Target: ribosomal protein S18 acetylase RimI from Paenibacillus.

Target sequence: MLVIESAYPEDDSFLFDVYADTRREEMEAWGWPPGEAAAFLRMQFELQTRSYAMQFPDAVTQVITHGEDRIGRMIVSRNSSIHLIDISLLTACRNRGIGSLVLESLQQEAAAAGLPVKLSVMEHNPAKRLYERLGFKVIGEAFPYISMSWQPDTREEKLI

Starting binder sequence: SYIERLLRYVEDAVKNFNPEFRPYFDRLLESIKELLKRKDYKKALRLLEAMIEFLKDSRFFLKP

Computed backbone of the complex, before any changes:
Amino acid sequence: MLVIESAYPEDDSFLFDVYADTRREEMEAWGWPPGEAAAFLRMQFELQTRSYAMQFPDAVTQVITHGEDRIGRMIVSRNSSIHLIDISLLTACRNRGIGSLVLESLQQEAAAAGLPVKLSVMEHNPAKRLYERLGFKVIGEAFPYISMSWQPDTREEKLI
Amino acid sequence: SYIERLLRYVEDAVKNFNPEFRPYFDRLLESIKELLKRKDYKKALRLLEAMIEFLKDSRFFLKP
């Protein structure tokens, strides 16, 4: 059973664990001692949190739970459009169709509200293919990011 | 190439970064250049993209 709920303060340790997990391969490739890597990632996690709060004051951080296990996080701004700011799953939970289910849930919410879903992704990020399969279309580019938008099925001609 | 364009983008961003944080990014950049020297392009690309995310997350410390 997939559940997506707003994060509580006690979830901070888990949210950092997801962040650190998504960076594990990069940190190992850099060859940092584990303590130094953890300290750097903690600093970067805090900077990311502040950056998102400044860019998207109304953003909500949500915890993704499958069964009884917390498995990821999602950060979403909900105003004149639904903006998917970030989505991360623990590495062990990827490639099991969970990402699609989370995104489809967000698309259903957006359709009920009559709003587009927007996101940014780098050109060679594997997630771009998933977004394309789910009906997201490229609407712009600001190197190195591509902007994509999804409209409810009957509103394709209103993509702008 | 795309990797060369990303590398140039990252090098520019690091130069404009708050001096307090620059040593962290310089170390990361050296690792990426070593991977490119060894022609490990997949890993270099992945690290370049991770570095761009780190810089984006720290962007309010960039000099305008």

Nothing was measured experimentally; all structures and effects on binding described here are computed predictions.

## Candidate 1: R27->K, S31->N, D57->L

In the binder's second helix, R27 lay against target W32 and formed a salt bridge with target E36, while S31 grazed target W30. In the third helix, D57 hydrogen-bonded to target Q48. Under these changes, predicted binding was worse, and the starting sequence remained the working design.

N31 gained a hydrogen bond to the target W30 backbone, but K27 scarcely reached its former partners and L57 touched target Q48 without bonding. The lost polar interactions may have outweighed the new one.

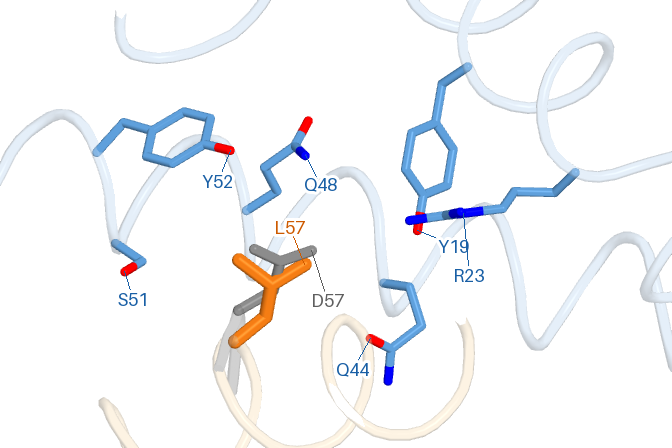
D57->L, with the old side chain in gray, the new one in orange, and target residues including R23, Q48 and S51 in blue. These views use one predicted model apiece and draw its polar contacts as dashes; the description keeps to bonds found in a majority of the models.

## Candidate 2: F25->L, F60->G

Binder F25, in the second helix, brushed target Q44, and F60, in the C-terminal loop, rested on target S51 and M54. Compared with the working design, the pair was predicted to reduce affinity.

L25 made no lasting contact and G60 only marginal ones. Binder F54 also lost target R23 and L41, and binder S58 its hydrogen bond to target Q44, suggesting that one or both rings had helped position their neighbours.

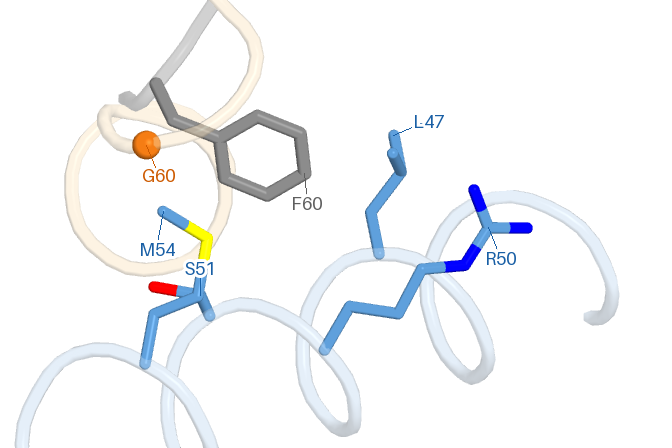
F60->G beside target L47, R50, S51 and M54.

## Candidate 3: E49->L, D57->L

Two acids in the binder's third helix were replaced: E49, which lay on target M122, and D57, the hydrogen-bond partner of target Q48. The effect on modelled binding was to reduce it.

L49 added contact with target H124, while L57 again lacked the hydrogen bond. Having appeared in two weaker candidates, leucine at 57 was the likelier cause, perhaps being too bulky and nonpolar for that site.

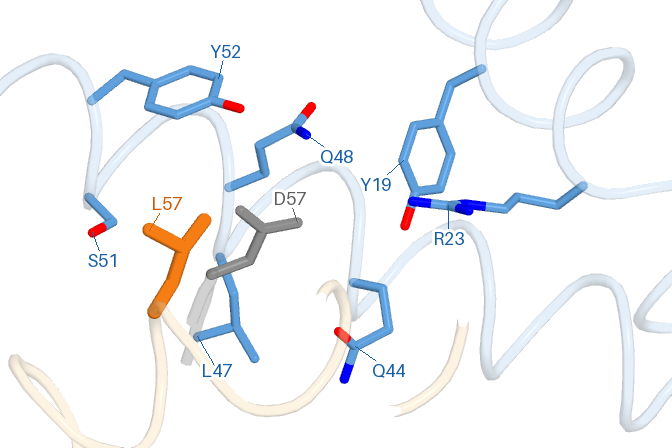
D57->L among target R23, Q44, L47, Q48 and S51.

## Candidate 4: L28->M, D57->A

Binder L28, in the second helix, sat against target W30 and W32, and D57 was bonded to target Q48. On this prediction, the changes would make binding stronger, and both entered the working design.

M28 kept both tryptophans, reached target F40 and hydrogen-bonded through its backbone to target W30. A57 fitted against target L47 and Q48, and binder F54 gained target M27. Flexible methionine plausibly suited the aromatic cluster while alanine allowed a closer approach, although neither was tested alone.

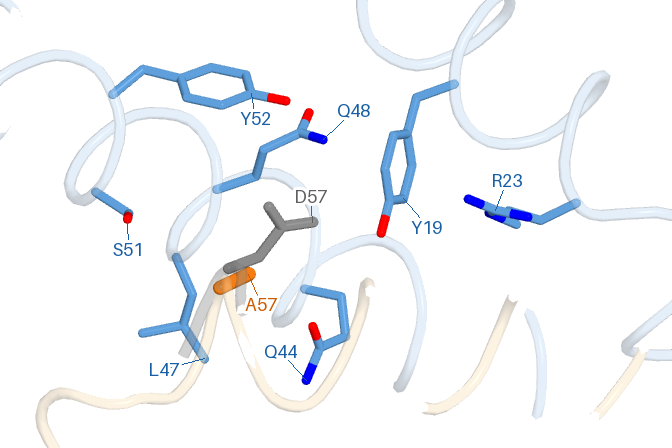
D57->A near target Q44, L47, Q48 and S51.

## Candidate 5: F25->L, L47->I, K56->R

Binder F25 skimmed target F40 and Q44. In the third helix, binder L47 contacted target E26, A29 and W30, and K56 lay along target Y145. With these changes, predicted binding was far worse.

I47 lost target A29, L25 had no stable contact, and R56 retained the tyrosine. The backbone hydrogen bond of binder M28 also disappeared. Branching close to the backbone at 47, or loss of the ring at 25, may have disturbed packing around target W30.

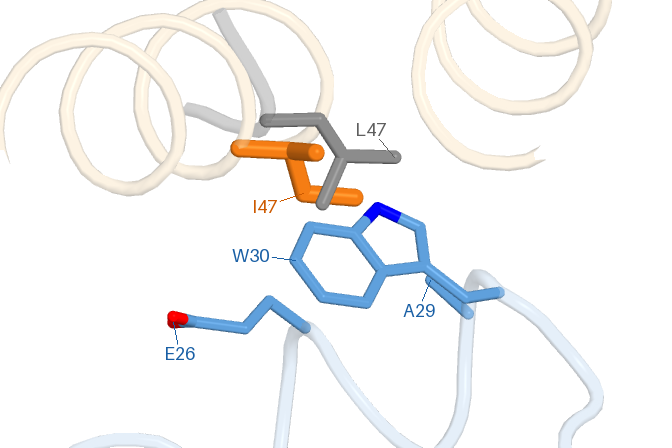
Binder L47->I against target E26, A29 and W30.

## Candidate 6: E53->M, F54->L

In the binder's third helix, E53 touched target M122 and hydrogen-bonded to target Y145, while F54 nestled among target R23, M27, W30, F40, L41 and Q44. The pair was predicted to reduce affinity sharply.

L54 reached only target W30 and F40, and M53 kept only target M122. Leucine probably underfilled the pocket that had held the ring, though the missing hydrogen bond could also have contributed.

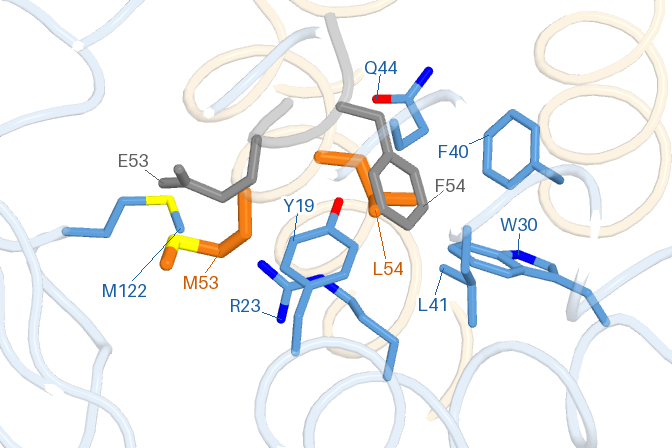
F54->L and E53->M with target R23, W30, F40, L41 and M122.

## Candidate 7: L6->M, F60->L

Binder L6, in the first helix, rested on target F143, and F60 on target S51 and M54. This variant did essentially nothing to computed binding and was not adopted.

M6 retained target F143 and L60 retained target M54, although binder R59 lost a hydrogen bond to target S51. Both positions apparently accepted another hydrophobic side chain.

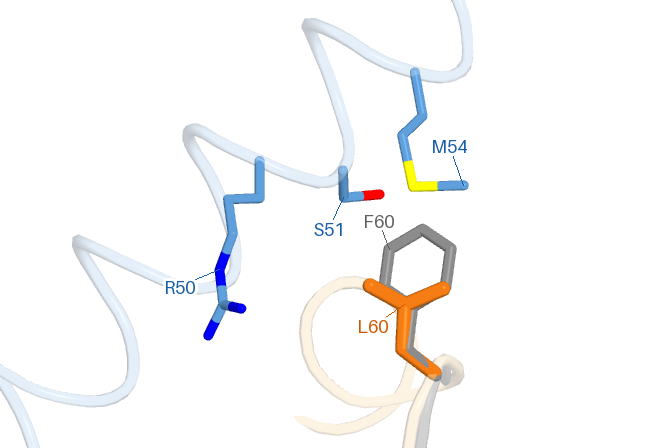
F60->L next to target R50, S51 and M54.

## Candidate 8: R46->E, A57->D, R59->K

Binder R46, in the third helix, formed salt bridges with target E25 and E26. A57 touched target L47 and Q48, and R59, in the loop, hydrogen-bonded to target S51. As modelled, the changes would make binding weaker.

E46 left the interface and K59 only grazed target Q55. D57 regained its bond to target Q48 and paired with target R23, but binder M28 lost its backbone hydrogen bond. Placing an acid opposite two target glutamates was a likely liability.

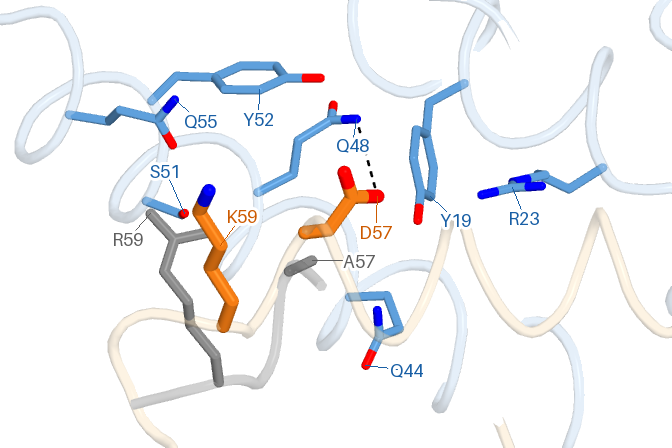
A57->D and R59->K with target R23, Q48, S51 and Q55.

## Candidate 9: R5->F, R46->N, A57->Q

Binder R5, in the first helix, lay on target F143; R46 paired with target E25 and E26; and A57 met target L47 and Q48. Under these changes, predicted binding was much worse.

F5 stayed on target F143, N46 had no consistent partner, and Q57 exchanged target L47 for target S51. Binder Y2 and Y9 lost target F143 and P144, respectively. The missing salt bridges and added bulk at 57 were plausible causes, as was a disturbed first helix.

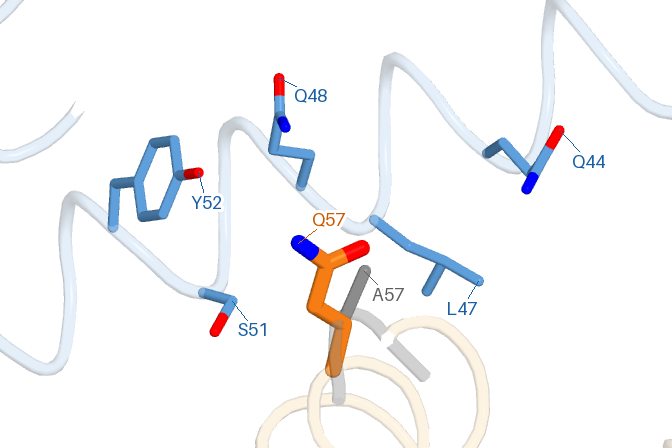
A57->Q among target Q44, L47, Q48 and S51.

## Candidate 10: M28->I, K43->L

Binder M28 engaged target W30, W32 and F40, while K43, early in the third helix, just reached target A29. Relative to the working design, the pair was expected to lower affinity.

L43 settled on target A29. I28 kept the aromatic neighbours but lost the backbone hydrogen bond to target W30, and binder F54 lost target M27. The stiffer, branched isoleucine may have altered how the helices seated.

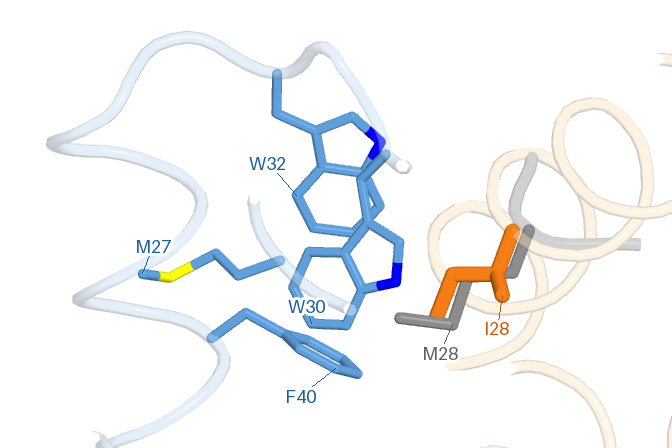
M28->I beside target M27, W30, W32 and F40.

## Candidate 11: Y24->I, E49->M, I52->T

Binder Y24, in the second helix, contacted target W32 and F40. In the third, E49 touched target M122, and I52 touched target M122, P144 and Y145. The variant improved predicted binding, and all three changes were carried forward.

M49 extended across target M122, H124 and N125. I24 kept both aromatic partners, and T52 gave up target P144, which binder L6 now reached along with target M122. An uncharged, flexible chain at 49 may have suited this target loop, but the gain could not be assigned to one change.

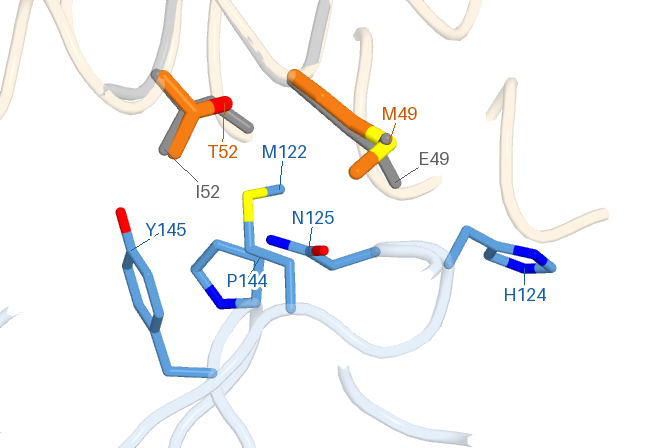
I52->T and E49->M with target M122, H124, N125, P144 and Y145.

## Candidate 12: K56->E, R59->E

Binder K56 lay along target Y145, and R59 hydrogen-bonded to target S51. On this prediction, reversing both charges would make binding no different, so the working design stood.

E56 stayed on the tyrosine, whereas E59 disengaged. Binder E53 traded its bond with target Y145 for a salt bridge with target R23, which may have offset the losses.

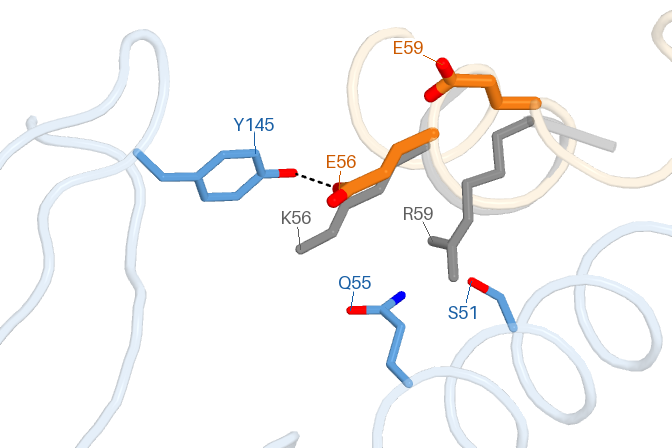
K56->E and R59->E near target S51, Q55 and Y145.

## Candidate 13: V14->A, R46->L, S58->A

Binder V14, in the first helix, had no regular target contact. R46 paired with target E25 and E26, and S58, ending the third helix, hydrogen-bonded to target Q44. Under these changes, modelled binding was essentially unaffected.

A14 remained off the interface and A58 only brushed target L47. Unlike glutamate or asparagine, L46 still lay against both target glutamates, suggesting that contact here mattered more than positive charge.

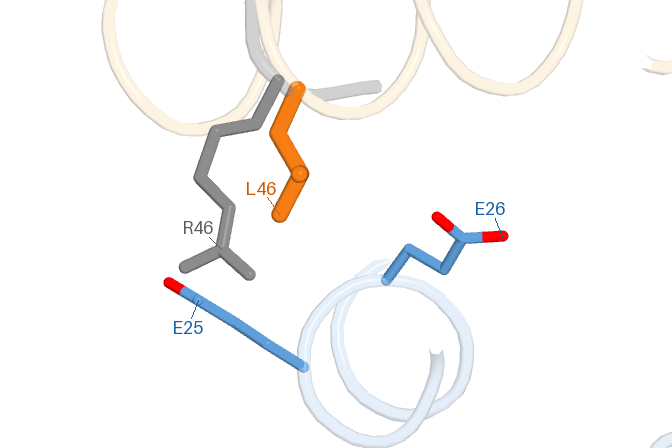
R46->L opposite target E25 and E26.

## Candidate 14: S31->A, E34->K, F60->G

In the binder's second helix, S31 grazed target W30 and E34 had no stable target partner. F60 now covered target R50, S51 and M54. The changes were predicted to preserve affinity.

A31 and K34 behaved like their predecessors, while G60 lost the ring's contacts. F60 thus appeared dispensable in this design, which indirectly implicated F25->L in candidate 2.

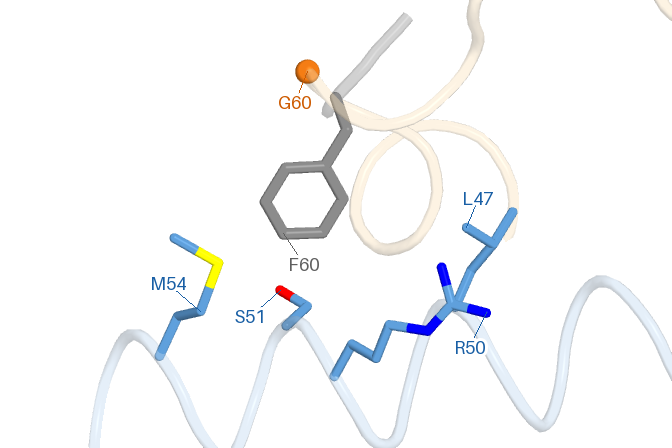
F60->G with target L47, R50, S51 and M54.

## Candidate 15: E20->S, R46->L

Binder E20, in the second helix, made no persistent target contact, and R46 bridged to target E25 and E26. The variant left computed binding about where it was.

S20 stayed clear of the target, and L46 again rested on both glutamates. As in candidate 13, binder M28 lost its backbone hydrogen bond while binder S31 and F54 gained target W30 and M43, respectively, possibly in compensation.

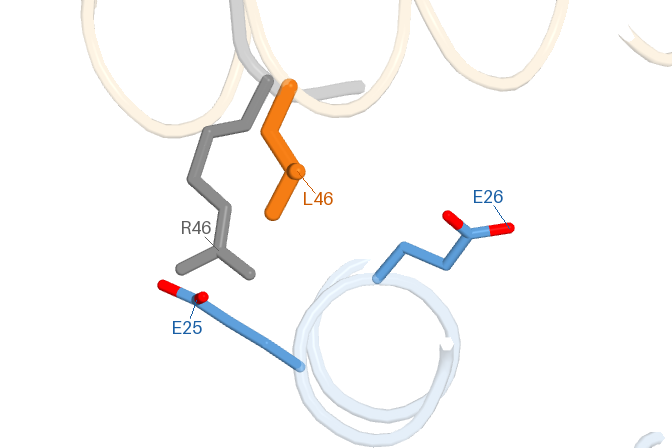
R46->L beside target E25 and E26.

## Candidate 16: M28->S, M51->R

Binder M28 lay among target W30, W32 and F40, and M51, in the third helix, also touched target W30. According to the prediction, replacing both would make binding weaker.

S28 kept only side-on contact with target W30, without the hydrogen bond. R51 formed a salt bridge with target E26 and a hydrogen bond with target Q44, but sat close to the positively charged target R23. Repulsion and reduced hydrophobic cover probably outweighed the new polar bonds.

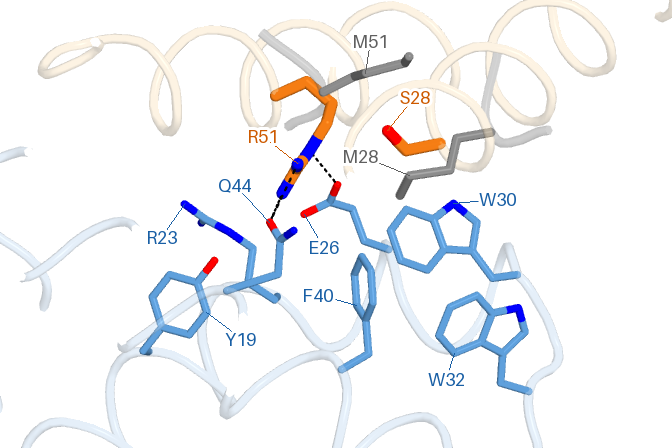
M28->S and M51->R with target R23, E26, W30, W32, F40 and Q44.

## Candidate 17: R38->E, K56->E

Binder R38, in the second helix, lay outside the interface, and K56 rested on target Y145. With glutamate at both positions, predicted binding was about the same.

E38 found no partner, and E56 only skimmed target S51, Q55 and Y145. Binder E53 again switched from target Y145 to target R23, apparently a recurring and roughly even exchange when 56 was acidic.

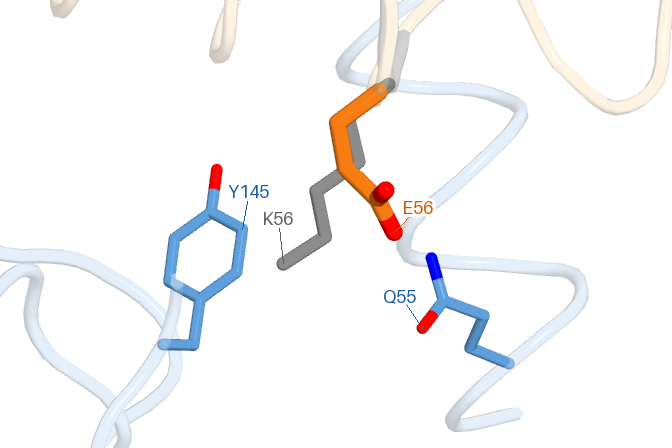
K56->E near target Q55 and Y145.

## Candidate 18: M49->V, E53->W

Binder M49 spanned target M122, H124 and N125, and E53 hydrogen-bonded to target Y145. The variant greatly reduced modelled binding.

V49 reached only target M122, and W53 left target Y145 for target Y19 and R23. Both candidates that placed a hydrophobic residue at 53 fared far worse, consistent with a need for a polar group, although each carried a second change that also shed contacts.

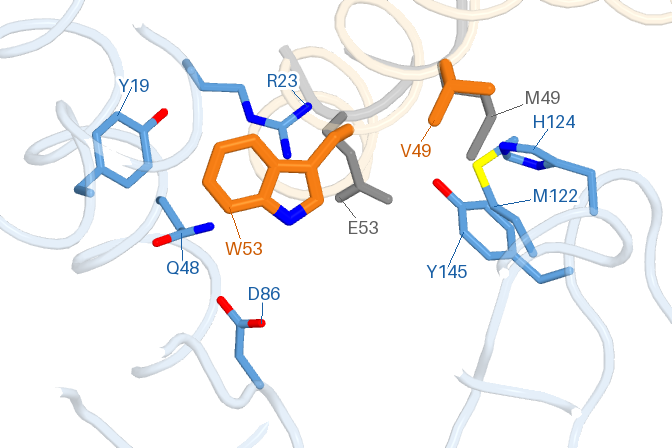
E53->W and M49->V among target Y19, R23, M122, H124 and Y145.

## Candidate 19: R5->K, F60->L

Binder R5 lay on target F143, and F60 on target R50, S51 and M54. On this prediction, the changes would make no appreciable difference to binding, and they were not kept.

K5 retained target F143, presumably because lysine offers a similar aliphatic stem. L60 came away from the target while binder F61 picked up target R50, again suggesting a tolerant loop.

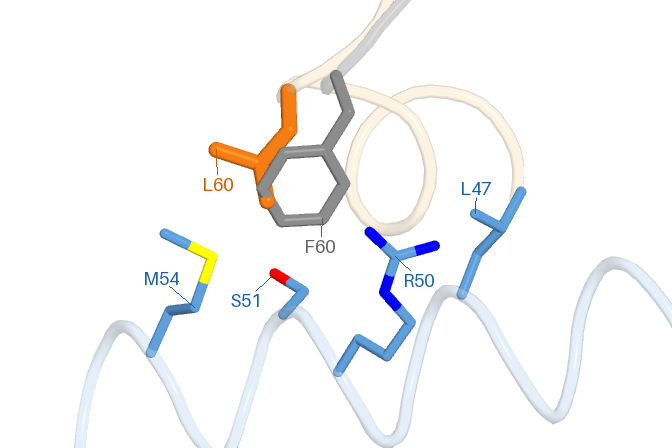
F60->L alongside target L47, R50, S51 and M54.

## Final design

The best design was candidate 11, which combined L28->M and D57->A with Y24->I, E49->M and I52->T. It was predicted to bind far better than the starting binder, and its interface was modelled with confidence.

Final binder sequence: SYIERLLRYVEDAVKNFNPEFRPIFDRMLESIKELLKRKDYKKALRLLMAMTEFLKASRFFLKP

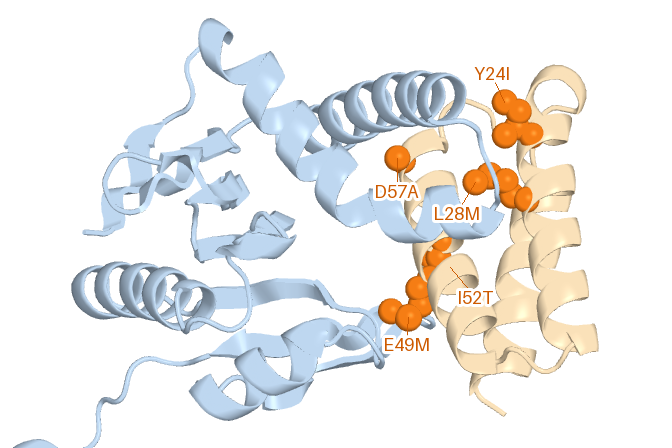
The final complex, with the target in pale blue, the binder in pale orange and the side chains that differ from the start as orange spheres.

## What the predictions favored

The predictions favored hydrophobic cover for target W30, W32 and F40. Binder F54 filled the adjoining pocket and a flexible methionine suited position 28, with support from binder I24, I32, L47 and M51. On the target patch formed by M122 to N125 and F143 to Y145, they favored binder M49, T52 and a glutamate at 53, flanked by Y2, L6 and Y9 of the first helix. Binder position 57 did best with a small alanine, and 46 with arginine or leucine, either of which could lie against target E25 and E26. Binder positions 56 and 58 to 60 were comparatively tolerant.

Because changes were always combined, the cautions for individual binder positions are inferences. The predictions argued against leucine in place of phenylalanine at 25 or 54, short or beta-branched residues at 28 or 49, and isoleucine at 47. They also disfavored glutamate or asparagine at 46, arginine at 51 near target R23, hydrophobic replacements at 53, and larger side chains at 57.